Designing a minibinder against a DUF7674 domain-containing protein

How can a small binder cover exposed aromatic rings while satisfying the charged side chains and backbone groups beside them? This site on a DUF7674 domain-containing protein from Enterobacterales poses that problem for a 66-residue, two-helix minibinder.

Target: MDKYIDDYLTVFAQTSEYIKNEVNRCIEYWLPEPPPTILLFSLVGKALVNQLGSLSQLEKSTLFQHIETGMRSDNDELATAVATGLVESLITASDENESVWQEIESYLHVESKKHALAWKNFGQ

Starting binder: MSSSSSLTPLEVFIAIGKNLELLKKQLEKSKKPGNKEVLEKVIKEQEKIYEEAYKAVVEDEKKKKQ

This is the structural model for those sequences.
């Protein structure tokens, strides 16, 4: 796995034991092969939604700022994985729960929010 | 370009195309049957998203011409 991708995901795993365990389970399932980057990022987005009720406001603010940093990355692979894997999975995981979506929207920063809203509109 | 950069519809379309290329190369190299099945499923899902991204590119091009 790309070290830059691995370092990026570590921020989520250090913040949430649940996310850490989900990531490790995925990696273990795929061994000896690596999981696809897009799949791993989608998993993290879904796990983050599951963790919204357990994380503090500071932890959520930190993670959503980290998502915005990923959206703005000069590393094309990272920016793509954040946009097309992580952010889009936030939409999918909150699809049937408006209150969850409104919380996610309240934490999303400028670029990640623009992307999330664009993809939400495509789902219509 | 100091603090703000977002992906345009064209950049998203190209990025998903690159994702598909990498996934298909990984499928060719994959030896574990369970992993191959998941890769095939993920590729199929990404192809649907690729079509949506193409529509976004077309819509963006219409706005530029109008």
């Amino acid at each position: 796995m790309d070290k830059y991708i691995d370092d990026y995901l570590t921020v989520f795993a250090q913040t949430s034991e649940y996310i850490k365990n989900e990531v490790n389970r995925c990696i273990e399932y795929w061994l000896p092969e690596p999981p696809p980057t897009i799949l791993l990022f989608s998993l993290v987005g879904k796990a983050l939604v599951n963790q919204l009720g357990s994380l503090s406001q500071l932890e959520k603010s930190t993670l959503f700022q980290h998502i915005e940093t990923g959206m703005r990355s000069d590393n094309d692979e990272l920016a793509t994985a954040v946009a097309t894997g992580l952010v889009e999975s936030l939409i999918t995981a909150s699809d049937e729960n408006e209150s969850v979506w409104q919380e996610i929207e309240s934490y999303l920063h400028v670029e990640s929010k623009k992307h999330a809203l664009a993809w939400k509109n495509f789902g219509q | 370009m100091s603090s703000s950069s977002s992906l345009t519809p064209l950049e998203v379309f190209i990025a998903i195309g690159k994702n598909l290329e990498l996934l298909k190369k990984q499928l060719e190299k994959s030896k574990k049957p369970g992993n191959k099945e998941v890769l095939e499923k993920v590729i199929k899902e990404q192809e649907k998203i690729y079509e949506e991204a193409y529509k976004a590119v077309v819509e963006d091009e219409k706005k530029k011409k109008q």

All structures, and all gains or losses in binding, are computed rather than measured. Edits are always to the binder, and each variant is made from, and compared with, the best design so far.

1. Problem: What is the net effect of V12→F on binding? Solution: A predicted gain, and the edit is kept. On helix 1, valine touches only target W119. The larger ring also reaches target T84, E88, H115 and F122, probably burying more of this partly aromatic surface.

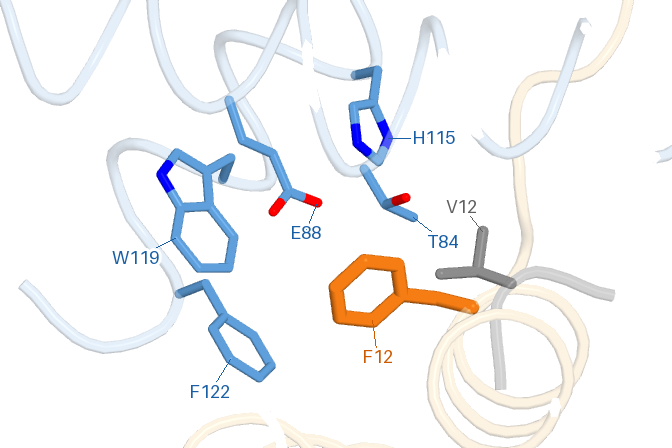
V12→F, with the old side chain gray, the new one orange, and target T84, E88, H115, W119 and F122 blue. Dashes in these pictures mark polar contacts in a single prediction; the description keeps to bonds found in a majority of the models.

2. Problem: Is S30→R + N35→V + Q46→V a gain or a loss? Solution: A large predicted loss. Binder S30 and N35 normally hydrogen-bond to target E33, and N35 also to the backbone of target W30, while Q46 only grazes target I38. The variant cannot be placed reliably, so broken hydrogen bonds are only a plausible cause.

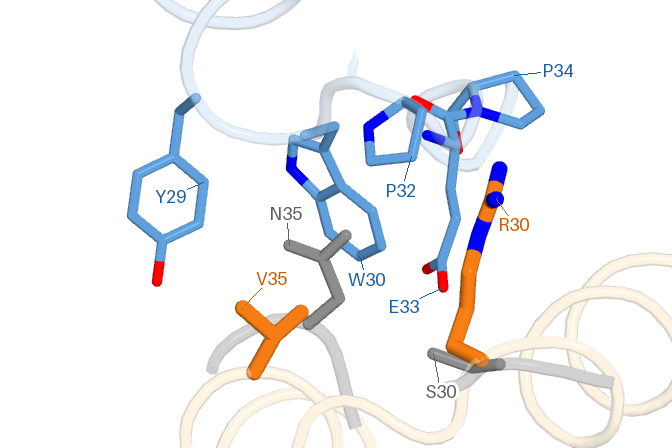
N35→V and S30→R laid onto the earlier pose, near target W30 and E33.

3. Problem: Does S4→E + K32→H + N35→I retain less affinity than the best design so far? Solution: Yes, it is predicted to retain less. Binder K32 and N35 give up hydrogen bonds to target Y29, W30, L31 and E33, and the binder shifts. Their replacements offer only packing, apparently a poor exchange. Position 4 makes no lasting contact.

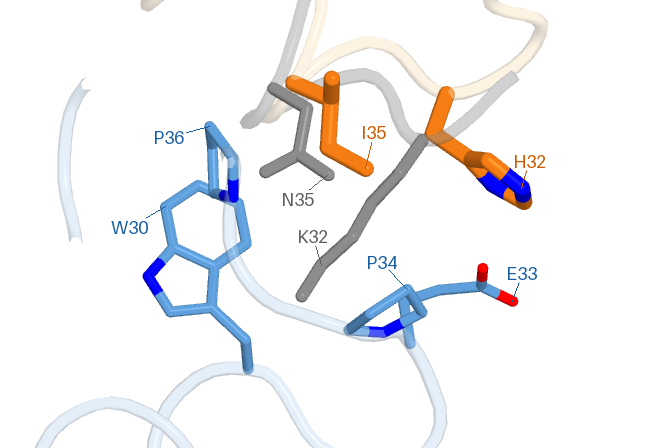
N35→I and K32→H near target W30, E33 and P36, with the old binder laid onto the new pose.

4. Problem: If the binder carried F12→Y + N35→T + V38→L, would binding get stronger? Solution: No, it is expected to weaken sharply. The edits alter the ring facing target W119 and two helix 2 residues facing target W30. No dependable pose emerges, and no single edit can be blamed.

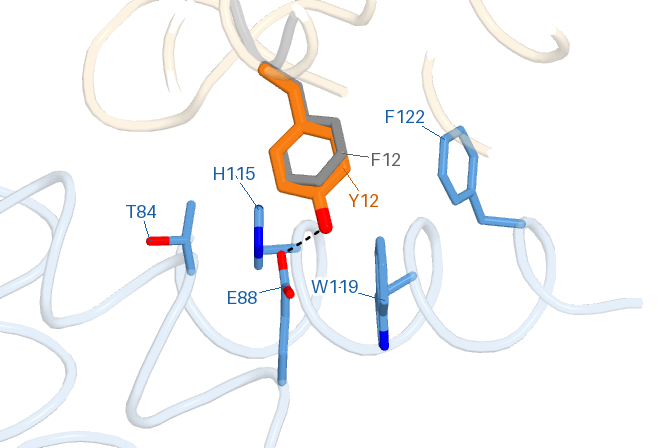
F12→Y beside target E88, H115, W119 and F122.

5. Problem: Could S6→A boost binding? Solution: No, predicted binding stays level, and the edit is dropped. Either loop residue rests on target K114 and bonds to target E111 through its backbone, which needs no hydroxyl.

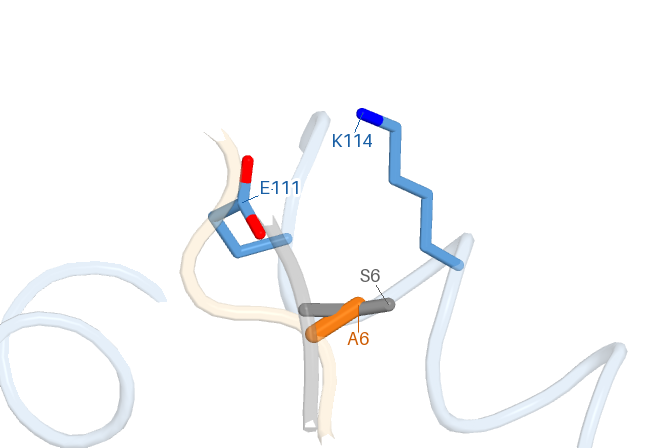
S6→A beside target E111 and K114.

6. Problem: Is N35→M positive, negative or null for affinity? Solution: Strongly negative, by prediction, with no reliable placement. This lone edit shows that position 35 matters. Methionine cannot reproduce the amide's hydrogen bonds to target E33 and the W30 backbone, and losing them may also explain variants 2 to 4.

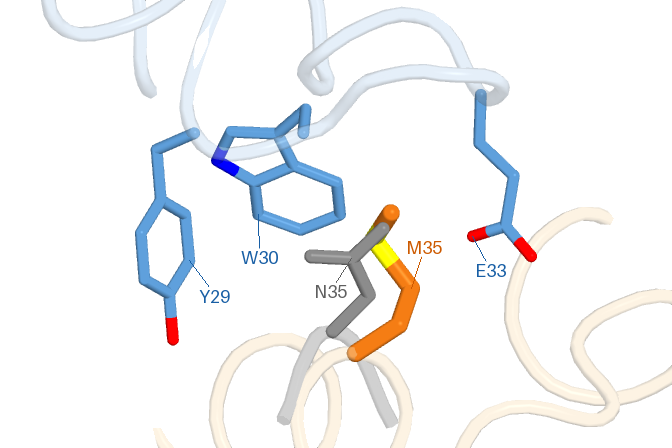
N35→M laid onto the earlier pose, near target Y29, W30 and E33.

7. Problem: What is the net effect of L7→F + A15→L? Solution: A computed gain, and both edits are kept. The old residues hardly reach the target. Now loop residue F7 lies against target H115, and L15 on helix 1 covers target T80 and T84. The added nonpolar contact seems to outweigh binder S6 losing target E111 and K114.

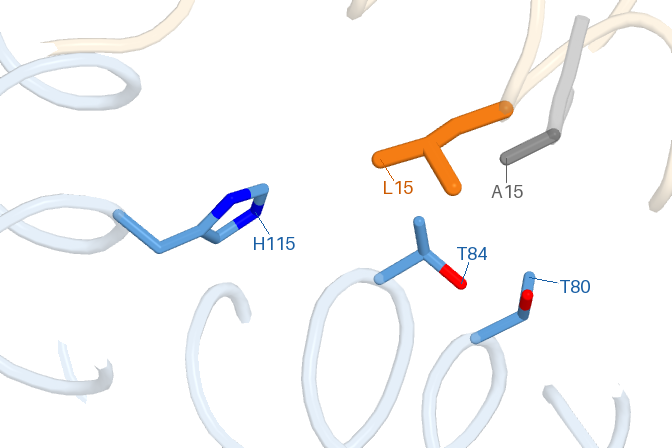
A15→L beside target T80, T84 and H115.

8. Problem: Is F12→R + E52→A a gain or a loss? Solution: A predicted loss. Arginine gains a salt bridge to target E88 but leaves target H115 and A118, while position 52 on helix 2 lets go of target F122. Binder K18 also loses its bridge to target D76. Reduced packing probably contributes, though neither edit is isolated.

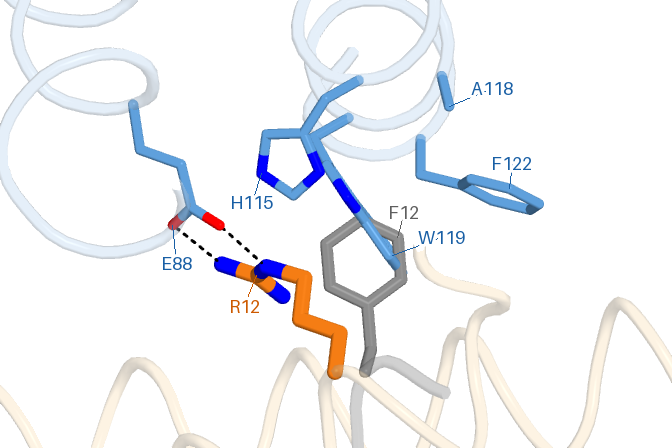
F12→R beside target E88, H115, A118 and W119.

9. Problem: Does S5→Q + L15→Y + K31→Y retain less affinity? Solution: Yes, modelled affinity falls. Binder Q5 adds a backbone hydrogen bond to target K114, Y15 adds target A83, and Y31 settles against target P32 and E33. These extra contacts do not explain the decline.

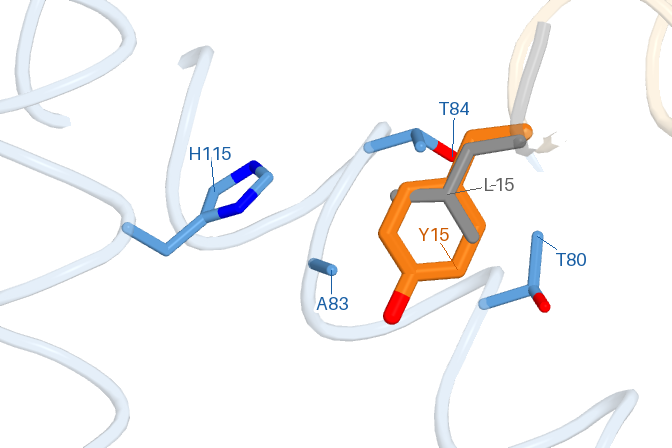
L15→Y beside target T80, A83 and T84.

10. Problem: If the binder carried L22→M, would binding get stronger? Solution: No, it is expected to stay about the same. On helix 1, methionine leans on target E77, which leucine only brushes, but the closer contact brings no evident benefit and leucine stays.

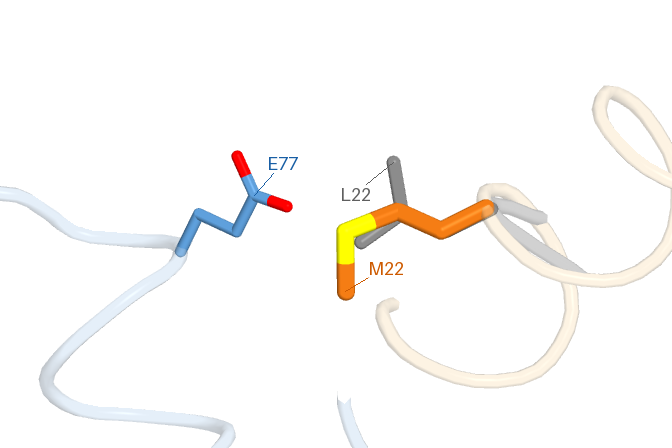
L22→M beside target E77.

11. Problem: Could N19→A + K36→R + E52→Q boost binding? Solution: Yes, predicted binding rises, and all three edits are kept. Position 19 on helix 1 trades a hydrogen bond with target T84 for packing, Q52 stays on target F122, and position 36 has no stable partner. Elsewhere, binder S6 gains target L117 and A118 and binder F7 gains target M71, while binder L23 loses target P36 and I38. A smaller residue 19 may let the helix resettle, but the edits share the credit.

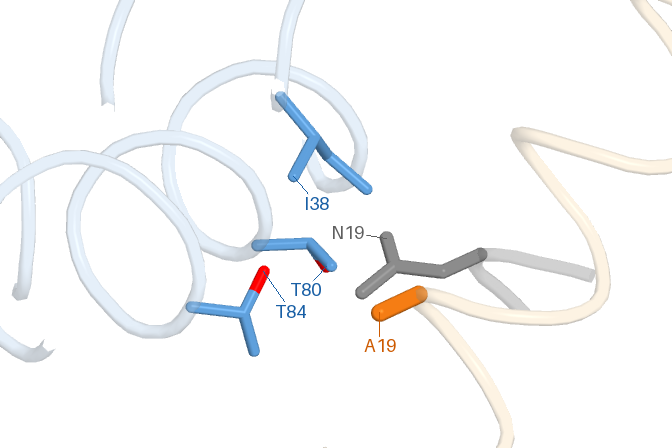
N19→A beside target I38, T80 and T84.

12. Problem: Is K18→H + L22→Y + V42→L positive, negative or null? Solution: Null, as computed, so none is kept. Binder H18 and Y22 hydrogen-bond to target D76, perhaps offsetting the lost K18 salt bridge. Position 42 touches target L39 either way.

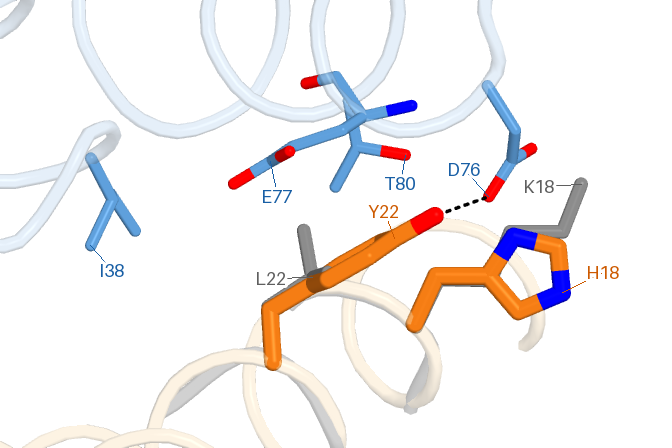
L22→Y and K18→H beside target D76, E77 and T80.

13. Problem: What is the net effect of I16→K + L22→M + K65→A? Solution: A predicted gain, and all three carry forward. On helix 1, lysine forms a salt bridge with target E88, which isoleucine scarcely reaches. M22 keeps leucine's contacts with target I38, E77 and T80, and position 65 has no lasting contact. The charge pair is the likeliest cause, though it is not tested alone.

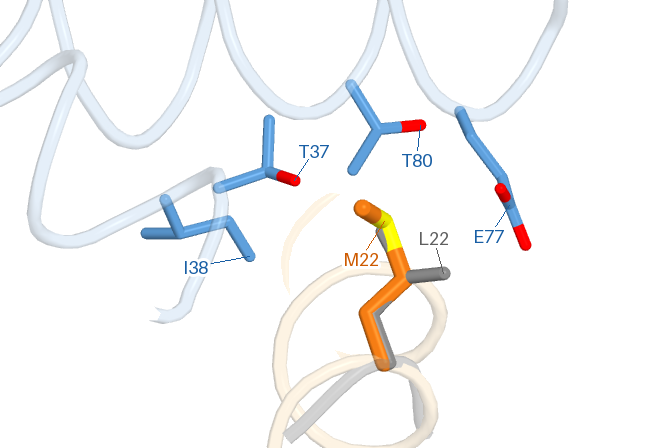
L22→M beside target I38, E77 and T80.

14. Problem: Is V38→I a gain or a loss? Solution: Seemingly neither; the prediction is a wash, and valine stays. The extra methyl on helix 2 extends contact from target W30 to Y29 without apparent reward.

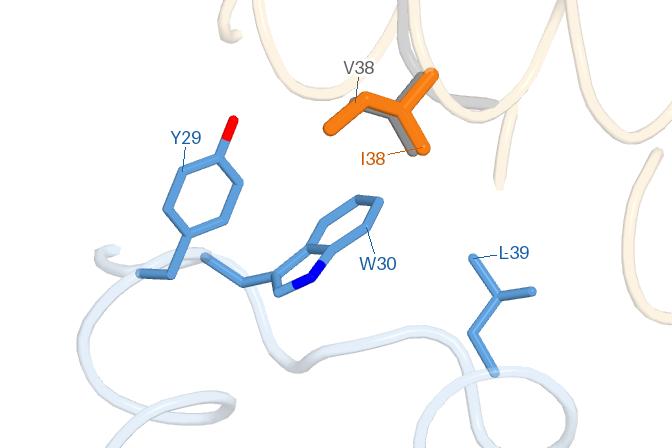
V38→I beside target Y29, W30 and L39.

15. Problem: Does K16→Y retain less affinity? Solution: Yes, it is computed to retain less. Tyrosine touches target T84, E88 and W119 and hydrogen-bonds to E88, but the salt bridge disappears, along with contacts made by binder S6 and F7. Charge appears to suit this position better than bulk.

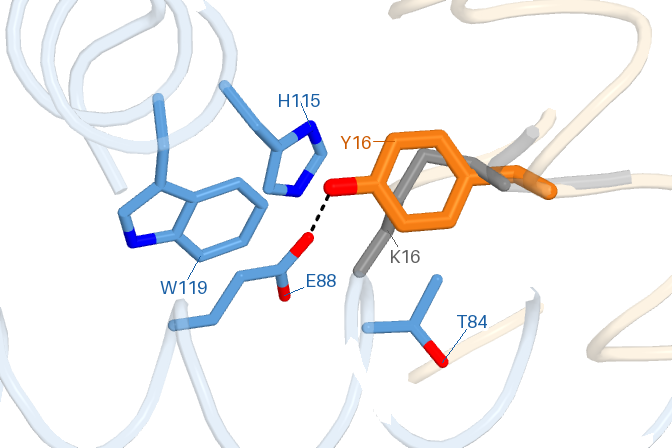
K16→Y beside target T84, E88 and W119.

16. Problem: If the binder now carried S6→A, would binding get stronger? Solution: No, predicted binding holds steady, and serine stays. Both small residues fit against target L117 and A118, and renewed contact between binder F7 and target M71 makes no clear difference.

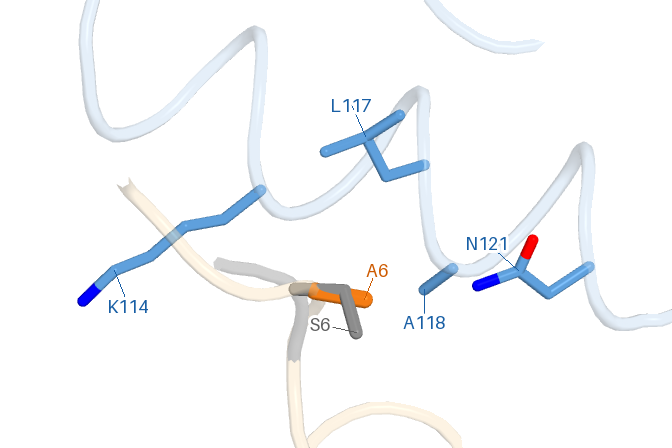
S6→A beside target L117 and A118.

17. Problem: Could K16→G + N35→S + I49→F boost binding? Solution: No, modelled binding drops steeply. Glycine removes the bridge to target E88 and may loosen helix 1. Serine still touches target W30 but loses the hydrogen bonds to it and to target E33. Position 49 remains on target W119 and F122, so the lost polar bonds are the main suspects.

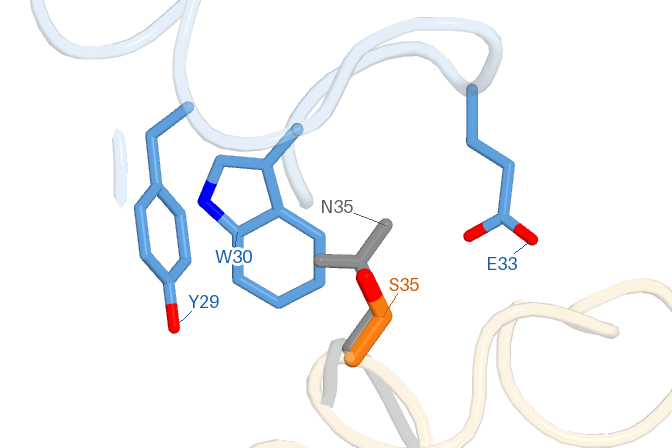
N35→S beside target Y29, W30 and E33.

18. Problem: Is L23→F + V38→I positive, negative or null? Solution: Null, by prediction, and neither is kept. Binder F23 spreads from target I38 onto target P36 and L39, and binder I38 adds target Y29. The smaller side chains seem sufficient here.

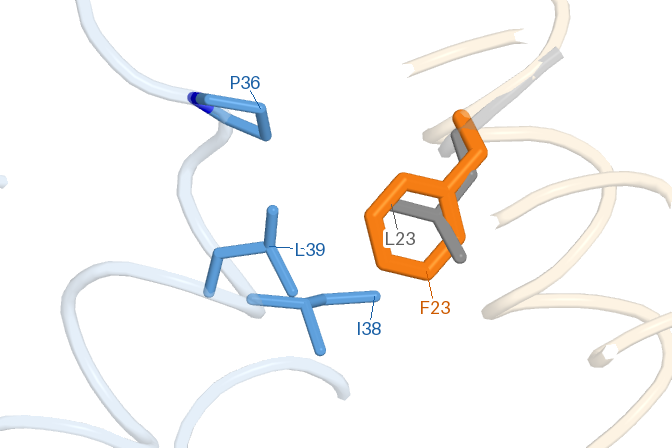
L23→F beside target P36, I38 and L39.

19. Problem: What is the net effect of S6→A + L23→F? Solution: No net effect is predicted, so both are dropped. Alanine preserves the contacts with target L117 and A118, and phenylalanine again covers target P36, I38 and L39 without evident benefit.

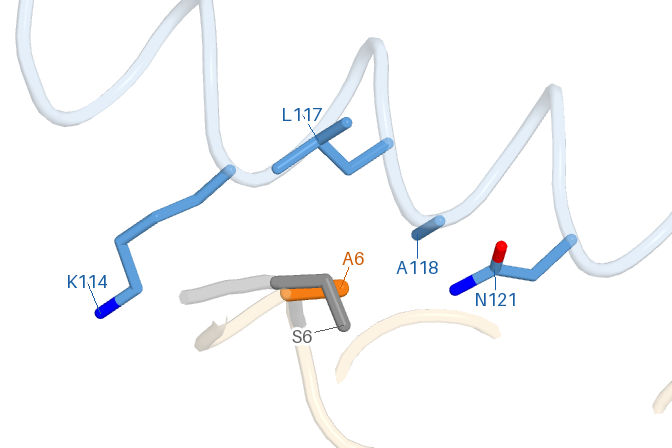
S6→A beside target K114, L117, A118 and N121.

The best design overall is variant 13, which is predicted to bind far better than the start. It carries L7→F + V12→F + A15→L + I16→K + N19→A + L22→M + K36→R + E52→Q + K65→A.

Final binder: MSSSSSFTPLEFFILKGKALEMLKKQLEKSKKPGNREVLEKVIKEQEKIYEQAYKAVVEDEKKKAQ

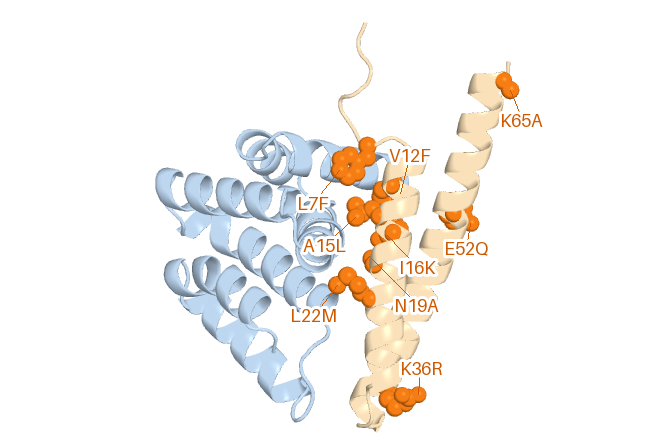
The final complex, with the target pale blue, the binder pale orange, and side chains that differ from the start as orange spheres.

What does this target want from a binder? The predictions favor nonpolar packing along its helices, anchored by specific polar bonds. Phenylalanine at binder position 12 covers target H115, A118, W119 and F122, with binder F7, I49 and Q52 touching the same patch. Leucine at 15 and alanine at 19 suit the surface around target T84, although they, like F7 and Q52, enter only alongside other edits.

The predictions also favor lysine at binder position 16, facing target E88, and asparagine at 35, bonding to target W30 and E33 with support from binder loop residues 30 to 32. Avoid replacing these two anchors: every variant that does so has weaker predicted binding. Extra bulk at binder positions 22, 23, 38 and 42 appears tolerated but unrewarded, so added contact alone is no reason to expect a tighter binder.